Designing a minibinder against a Neisseria meningitidis zonular occludens toxin domain-containing protein

A tryptophan at the end of a strand was the most distinctive residue of this site, offering a binder both backbone hydrogen bonds and a broad aromatic surface. It belongs to a zonular occludens toxin domain-containing protein from Neisseria meningitidis, targeted here with a 65-residue minibinder. All structures and binding effects below were computed, and none was measured.

Target sequence: MITLITGVPGSGKTLSVVSDLAKKINNEWKDRKIFIEGIPELTIETTPIPEGHSINDMHVWLQYPENNGSVVIIDEAQNVFPPRSPAVKAPPLVEWLHVHRHSGIDIILITQMPQRIDKHVRDLVGAHYHIHKTPLGIFMRYFWDYCANNPRSEFANARPKSISWIKGVRAL

Starting binder: MSEVDAENFDPEEFAKKYRKDNPGPISEKEVEEFFKELEGMPFSDEEKEKLKKLALLLLKFSEEQ

Computed backbone of the complex, before any changes:
Amino acid sequence: MITLITGVPGSGKTLSVVSDLAKKINNEWKDRKIFIEGIPELTIETTPIPEGHSINDMHVWLQYPENNGSVVIIDEAQNVFPPRSPAVKAPPLVEWLHVHRHSGIDIILITQMPQRIDKHVRDLVGAHYHIHKTPLGIFMRYFWDYCANNPRSEFANARPKSISWIKGVRAL
Amino acid sequence: MSEVDAENFDPEEFAKKYRKDNPGPISEKEVEEFFKELEGMPFSDEEKEKLKKLALLLLKFSEEQ
């Protein structure tokens, strides 16, 4: 499944993903390989991308049998899936995403707003979280089971809505 | 990260847990900015009242110490 995480800079979108990873890696993801792109200085043990490859050819190496059921987390996902003109043919990686949904692969994309991402990829999103940090350091989280292409016009349809905090958030 | 449903939380319980994790002071200015942002947020009147109560509890706890 493709999950999209959106929010402005400083909203806690990356922090939310890292916090969830820290919980899941010892529980529901304990037997899954975790590949991460674009989160520097992460202390959580993850699987390195195979030598001679990059995130841009993940459709090649995610098909290796040893990588079945992997999780891929991509921060600044517009660097991998930039928007393109509708008249331009989808790259092989984007075309592969359509088939991957039967392989047990989960992909988590982090970006500022949905329009930063290729429309074909946005159409494949099965879960969208938008994150907002308040002046009190409390985070608001909005969920859609689709890509809310303009979150501000879709807030009324967000269900559930949640509030959260992180230890030490006010010291940052 | 600790998380609760916006429709179904206890403001007093949230405030106590938040303060334990984040003991720094809360200012009246921060509460005023929070109230202003809250007006434009897509929450029910009941949810907004709970969030306002939460903010006032955080301010009260900050001032009592």

The binder's short N-terminal strand and the following loop paired with target residues Lys161 to Trp165, the tryptophan in question. Its three helices and their loops covered that strand and the neighboring stretch from His132 to Tyr142. Residue numbers above 65 always belong to the target, and lower ones to the binder unless stated otherwise. A script chose the substitutions, making each step on the running best.

Step 1. V4I+E37P changed strand residue Val4, which paired with and packed against Ile163, and Glu37 in helix 2, which hydrogen-bonded to His132 and touched Pro135. The pair was computed to be unfavorable. Ile4 kept only the backbone pairing, and Pro37 made no lasting contact. Proline also tends to disrupt helices, making it a plausible cause, though it was not tested alone.

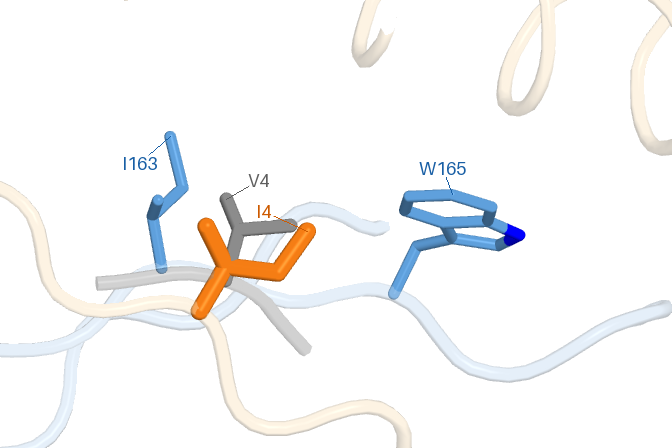
V4I near target Ile163 and Trp165, with the old side chain gray, the new one orange and target residues blue. In every panel, a dashed line is a polar contact in that particular model; only those that persist from model to model count as bonds in the text.

Step 2. Y18L replaced a helix 1 tyrosine that hydrogen-bonded to the Leu136 backbone and lay against Ile138, Trp165 and Arg170. It was predicted to be tolerated, with no gain, so the start remained the running best. Leucine still reached Ile138 and Trp165, suggesting that nonpolar packing was enough here.

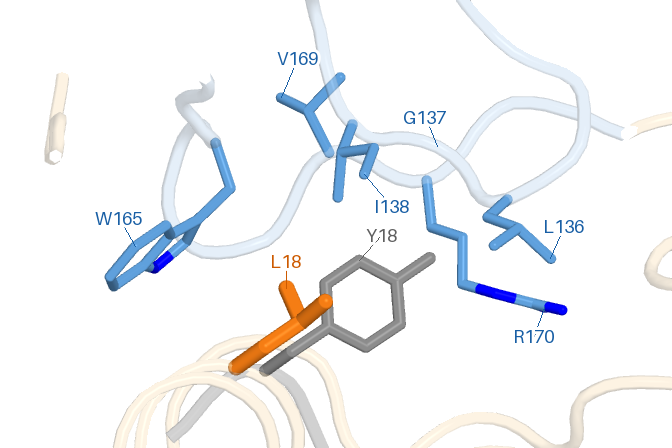
Y18L among target Leu136, Ile138, Trp165 and Arg170.

Step 3. Y18L+E33A repeated that substitution and shortened Glu33, which rested on Pro135 from helix 2. The modelled interaction stayed about the same, and the pair was not kept. Alanine still touched Pro135, so that contact apparently needed neither length nor charge.

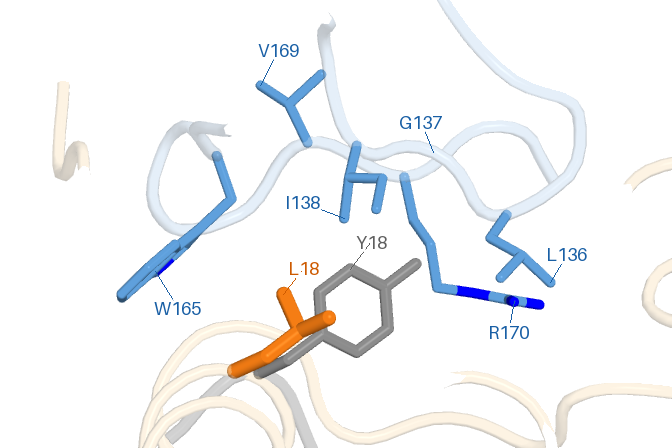
Y18L, made alongside E33A, near target Ile138 and Trp165.

Step 4. Y18F+E30R removed the Tyr18 hydroxyl that bonded to Leu136 and reversed the charge of Glu30, the helix 2 salt-bridge partner of Arg170. The result was computed to be neutral and was set aside. Phe18 held on to Ile138 and Trp165, while Arg30 met Pro135 and Leu172, hydrogen-bonding to the latter's backbone. Either the salt bridge mattered little or the new contacts made up for it.

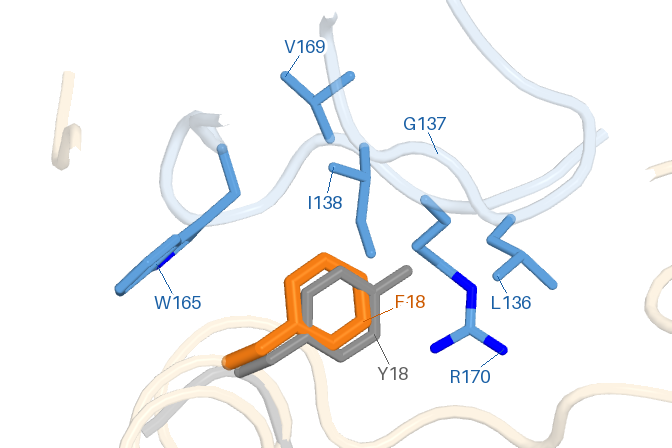
Y18F beside target Leu136, Ile138 and Trp165.

Step 5. I26E+E30S altered loop residue Ile26, which leaned on Leu136 and Arg170, and the salt-bridging Glu30. The modelled interaction got weaker. Glu26 took over the bridge to Arg170 and still touched Leu136, while Ser30 only grazed the target. A charge beside nonpolar Leu136 may have been costly, or serine may have been too short.

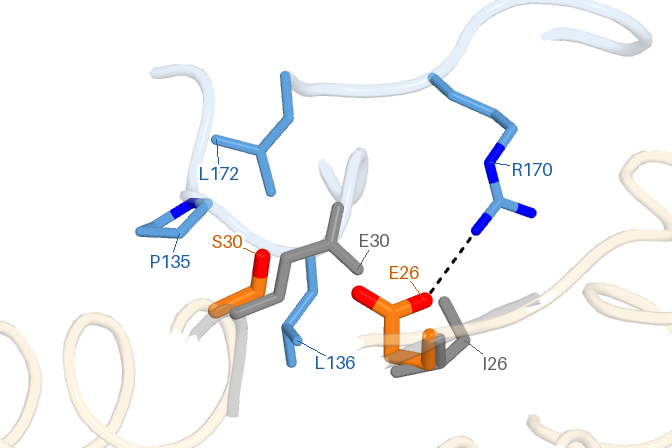
I26E+E30S with target Pro135, Leu136, Arg170 and Leu172.

Step 6. V4I+Y18T+D21I+N22W changed Val4, on Ile163, and three helix 1 residues. Tyr18 had packed against Ile138 and Trp165, Asp21 had hydrogen-bonded to Trp165 and Gly168, and Asn22 to the backbone of Ile166, Gly168 and Val169. The set was predicted to be damaging. Thr18 and Ile21 touched only Trp165, and Trp22 made little contact. Losing the helix's hydrogen bonds was a likely reason, though no single substitution could be blamed.

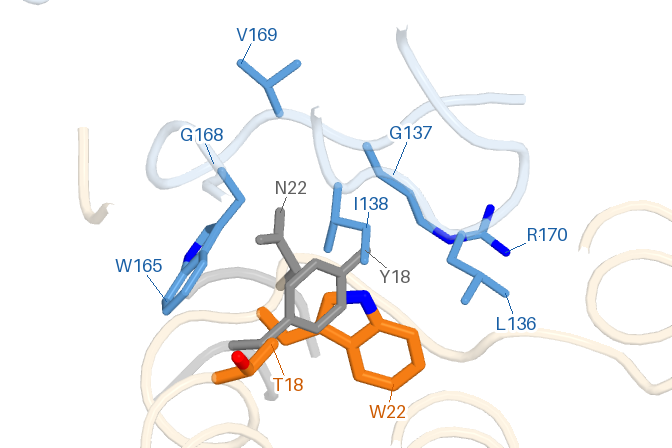
N22W and Y18T near target Trp165, Gly168, Val169 and Arg170.

Step 7. M1F+F14W+L51M+A55L involved Met1, which touched target Ser16, Ser164 and Ile166, and Phe14 in helix 1, which spanned Ile138, Ile163 and Trp165. In helix 3, Leu51 met Met140 and Ile163, and Ala55 skimmed Leu136. Together they were computed to be unfavorable. Phe1 added Phe139, but Trp14 retained only Trp165 and Met51 only Met140. Poorer coverage of Ile163 may have outweighed the gain at the terminus.

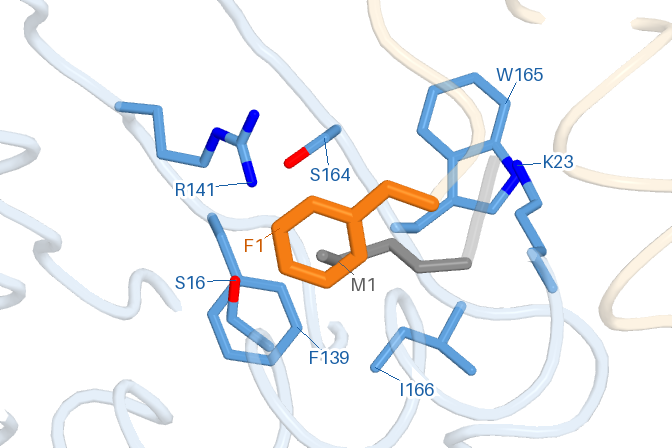
M1F among target Ser16, Lys23, Phe139, Ser164 and Ile166.

Step 8. I26F+A55K replaced Ile26, against Leu136 and Arg170, and Ala55, at the fringe of Leu136. The modelled interaction was essentially unchanged, and the start stayed in place. Phe26 kept only Arg170, and Lys55 found no steady partner, so neither position seemed to demand its original side chain.

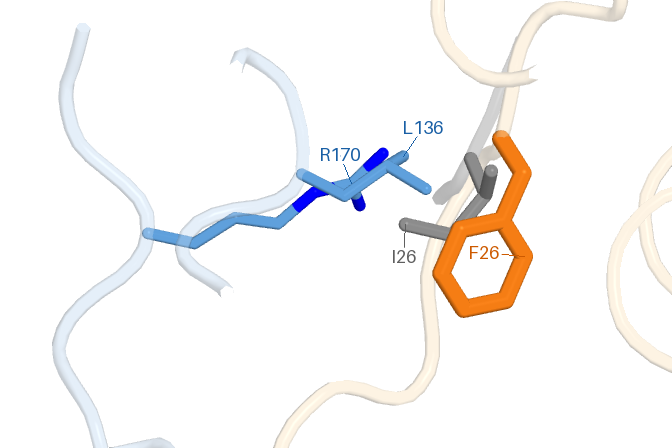
I26F next to target Leu136 and Arg170.

Step 9. M1S+S2N+Y18L+F34Y revisited Met1, by target Ser16 and Ile166, and Tyr18, on Ile138 and Trp165. It also changed Ser2, paired with Trp165, and Phe34 in helix 2, which contacted Thr134, Leu136 and Met140. This was predicted to be advantageous and became the running best. Ser1 largely left the target, Asn2 kept the pairing, and Tyr34 exchanged Met140 for Pro135. Since Y18L alone had been neutral, the gain probably involved the others, but the contacts did not explain it.

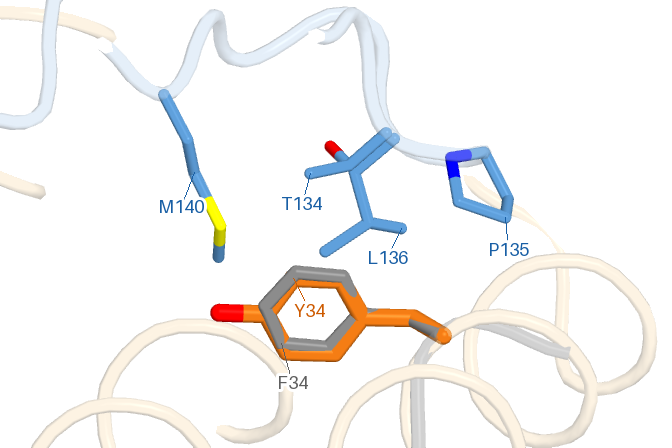
F34Y with target Thr134, Pro135, Leu136 and Met140.

Step 10. F9W+K17R+E33V+F43Y changed loop residue Phe9, on Ile163; Lys17 in helix 1, on Trp165; Glu33, on Pro135; and loop residue Phe43, on Met140 and Lys161. The modelled interaction got weaker. Trp9 and Arg17 kept the same partners, Val33 drew back from Pro135, and Tyr43 traded Lys161 for a hydrogen bond to Tyr142. That bond may not have repaid the lost packing.

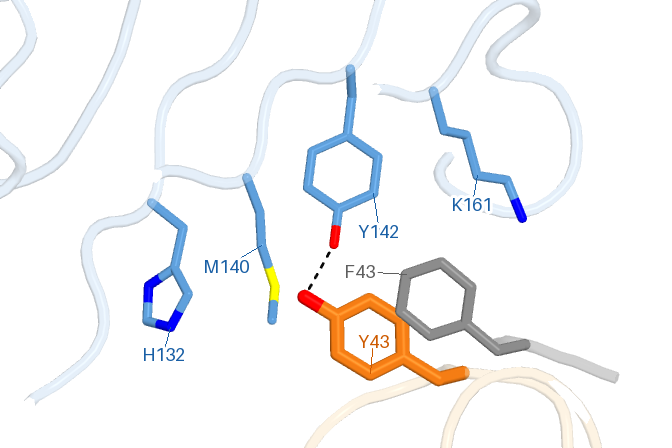
F43Y near target His132, Met140, Tyr142 and Lys161.

Step 11. K17G+E30Q removed the lysine side chain lying on Trp165 and neutralized the glutamate paired with Arg170. The pair was computed to be favorable and was carried forward. Gly17 scarcely reached Trp165, and Gln30 settled against Leu172. The salt bridge thus looked dispensable, although the source of the gain was unclear, especially as glycine usually destabilizes helices.

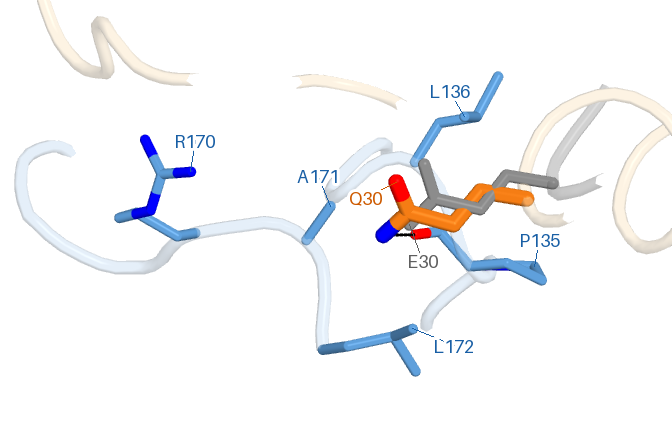
E30Q beside target Pro135, Arg170 and Leu172.

Step 12. F43M replaced the ring that sat against Met140, Tyr142 and Lys161 in the running best. On its own, it was predicted to be damaging. Methionine only brushed Met140 and Tyr142. This patch probably needed a broad, rigid ring, which a flexible chain could not mimic despite being nonpolar.

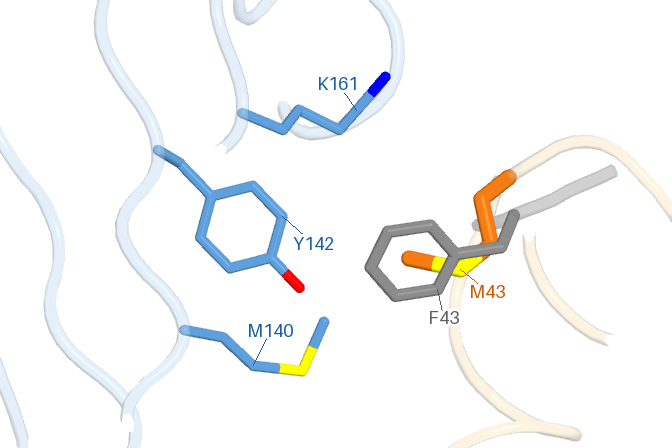
F43M with target Met140, Tyr142 and Lys161.

Step 13. D5E+F14W+M41F+L58I changed Phe14, on Ile163, Ser164 and Trp165, and loop residue Met41, on His132 and Met140. Asp5 in the strand and Leu58 in helix 3 had made only glancing contacts. The modelled interaction got much weaker. Trp14 kept its predecessor's partners, Glu5 reached Pro160, and Phe41 left Met140 for Tyr142 and Phe155. Asn2 and Asn22 both lost hydrogen bonds, hinting that the larger rings had shifted the binder.

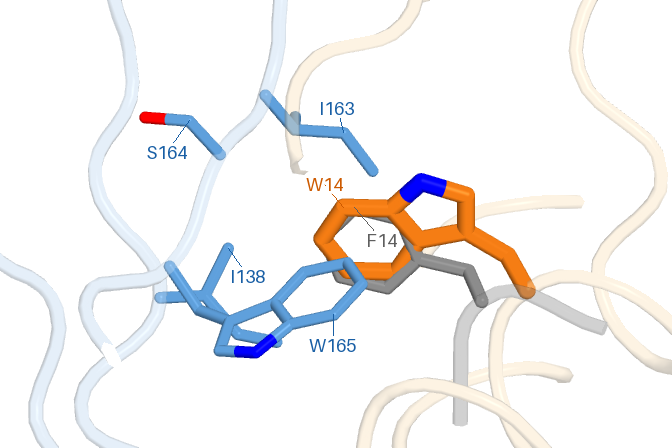
F14W among target Ile138, Ile163, Ser164 and Trp165.

Step 14. N2T+G17L+V31Y+F43Y altered Asn2, which bonded to target Lys23 and Trp165, and Phe43, on Met140, Tyr142 and Lys161. Gly17 and helix 2 residue Val31 had only skimmed Trp165 and Leu136, respectively. The combination was computed to be unfavorable. Leu17 and Tyr31 firmed up those contacts, but Thr2 lost the hydrogen bonds, including the backbone pairing, and Tyr43 again gave up Lys161 while bonding to Tyr142. Either loss could have outweighed the added packing.

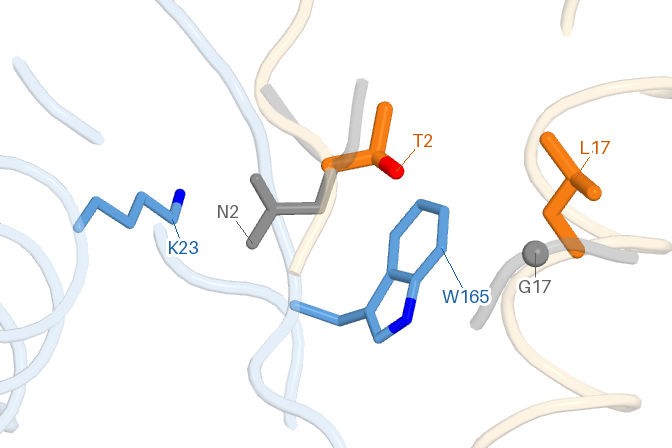
N2T and G17L near target Lys23 and Trp165.

Step 15. Q30L+M41E replaced Gln30, against Leu172, and Met41, against His132 and Met140. The pair was predicted to be tolerated but did not displace the running best. Leu30 stayed on Leu172, while Glu41 kept Met140 and hydrogen-bonded to Tyr142. Both positions appeared to accept quite different polarities.

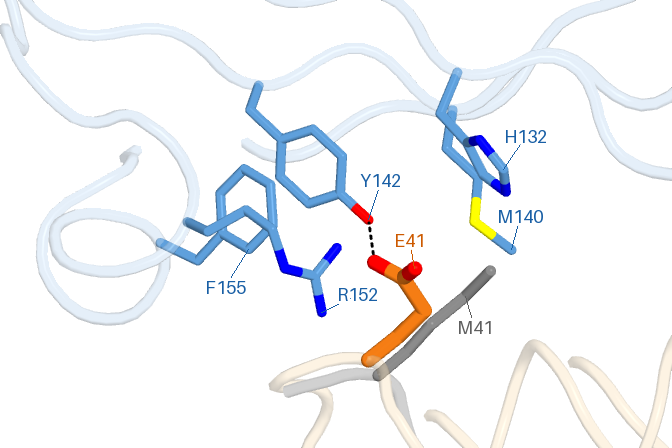
M41E with target His132, Met140, Tyr142 and Phe155.

Step 16. E3I changed a strand glutamate that formed a salt bridge with Arg141, hydrogen-bonded to Ser162 and touched Ser164. The modelled interaction got stronger, and the substitution was kept. Ile3 packed against Arg141 and Ser164 with neither polar bond. Beta-branched residues suit strands, so isoleucine may have steadied the pairing while avoiding the cost of stripping water from a charge.

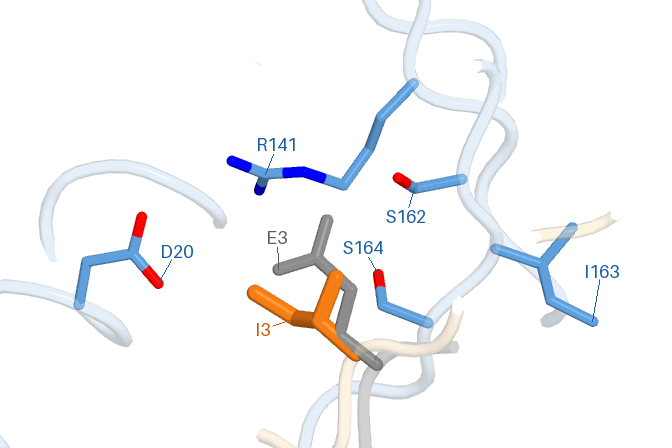
E3I beside target Arg141, Ser162 and Ser164.

Step 17. F14Y+F43M added a hydroxyl to Phe14, on Ile163, Ser164 and Trp165, and removed the ring facing Met140, Tyr142 and Lys161. This was predicted to be severely damaging. Tyr14 hydrogen-bonded to the Ile163 backbone, Met43 lacked the Tyr142 contact, and Asn2 lost its pairing with Trp165. F43M alone had cost less in an earlier background, so the hydroxyl may have added harm by disturbing the paired strands.

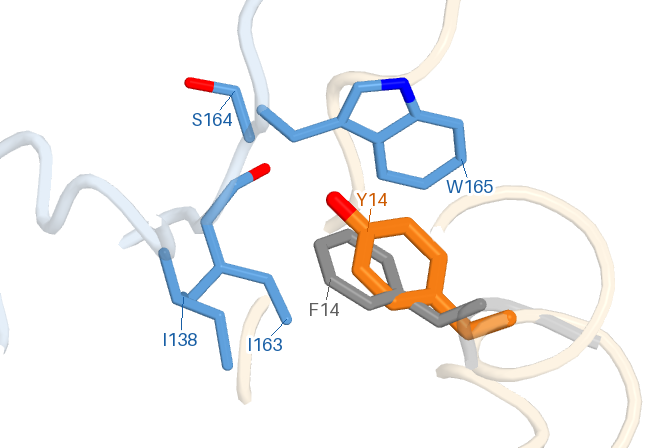
F14Y near target Ile138, Ile163, Ser164 and Trp165.

The overall best came from step 16 and carried M1S+S2N+E3I+K17G+Y18L+E30Q+F34Y. It was computed to be far more favorable than the start, with a confidently predicted interface.

Final binder: SNIVDAENFDPEEFAKGLRKDNPGPISEKQVEEYFKELEGMPFSDEEKEKLKKLALLLLKFSEEQ

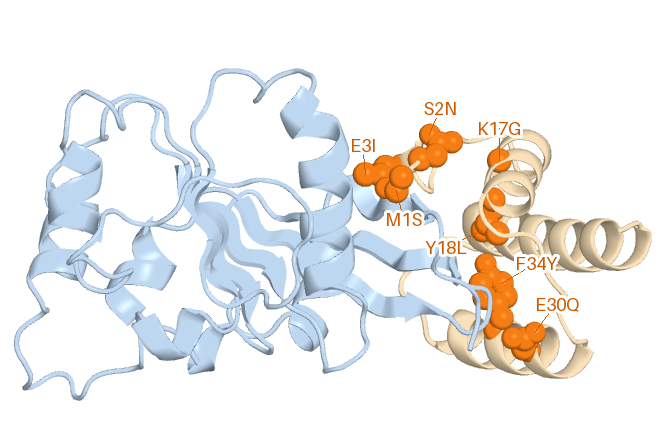
The final complex, with the target pale blue, the binder pale orange and side chains that differ from the start as orange spheres.

Overall, the predictions favored backbone pairing from binder positions 2, 4 and 6 to target Trp165, Ile163 and Lys161, with isoleucine preferred to glutamate at position 3. Around that pairing they favored nonpolar cover: Phe9, Phe14 and Leu51 on Ile163, Phe14 and Leu18 on Trp165, and Tyr34, Leu54 and Leu58 over the Leu136 and Ile138 patch. Phe43, against Met140, Tyr142 and Lys161, had the most direct evidence for needing its ring. The best design also retained hydrogen bonds from Asp21 to Trp165, Asn22 to the following target loop, and Glu37 to His132, whereas the salt bridges to Arg141 and Arg170 were expendable.

Positions 18, 30 and 33 allowed some variety. The predictions disfavored methionine at 43, along with combinations that put tryptophan or tyrosine at 14, tyrosine at 43, proline at 37, or nonpolar residues at 21 and 22, although those substitutions were never tested singly.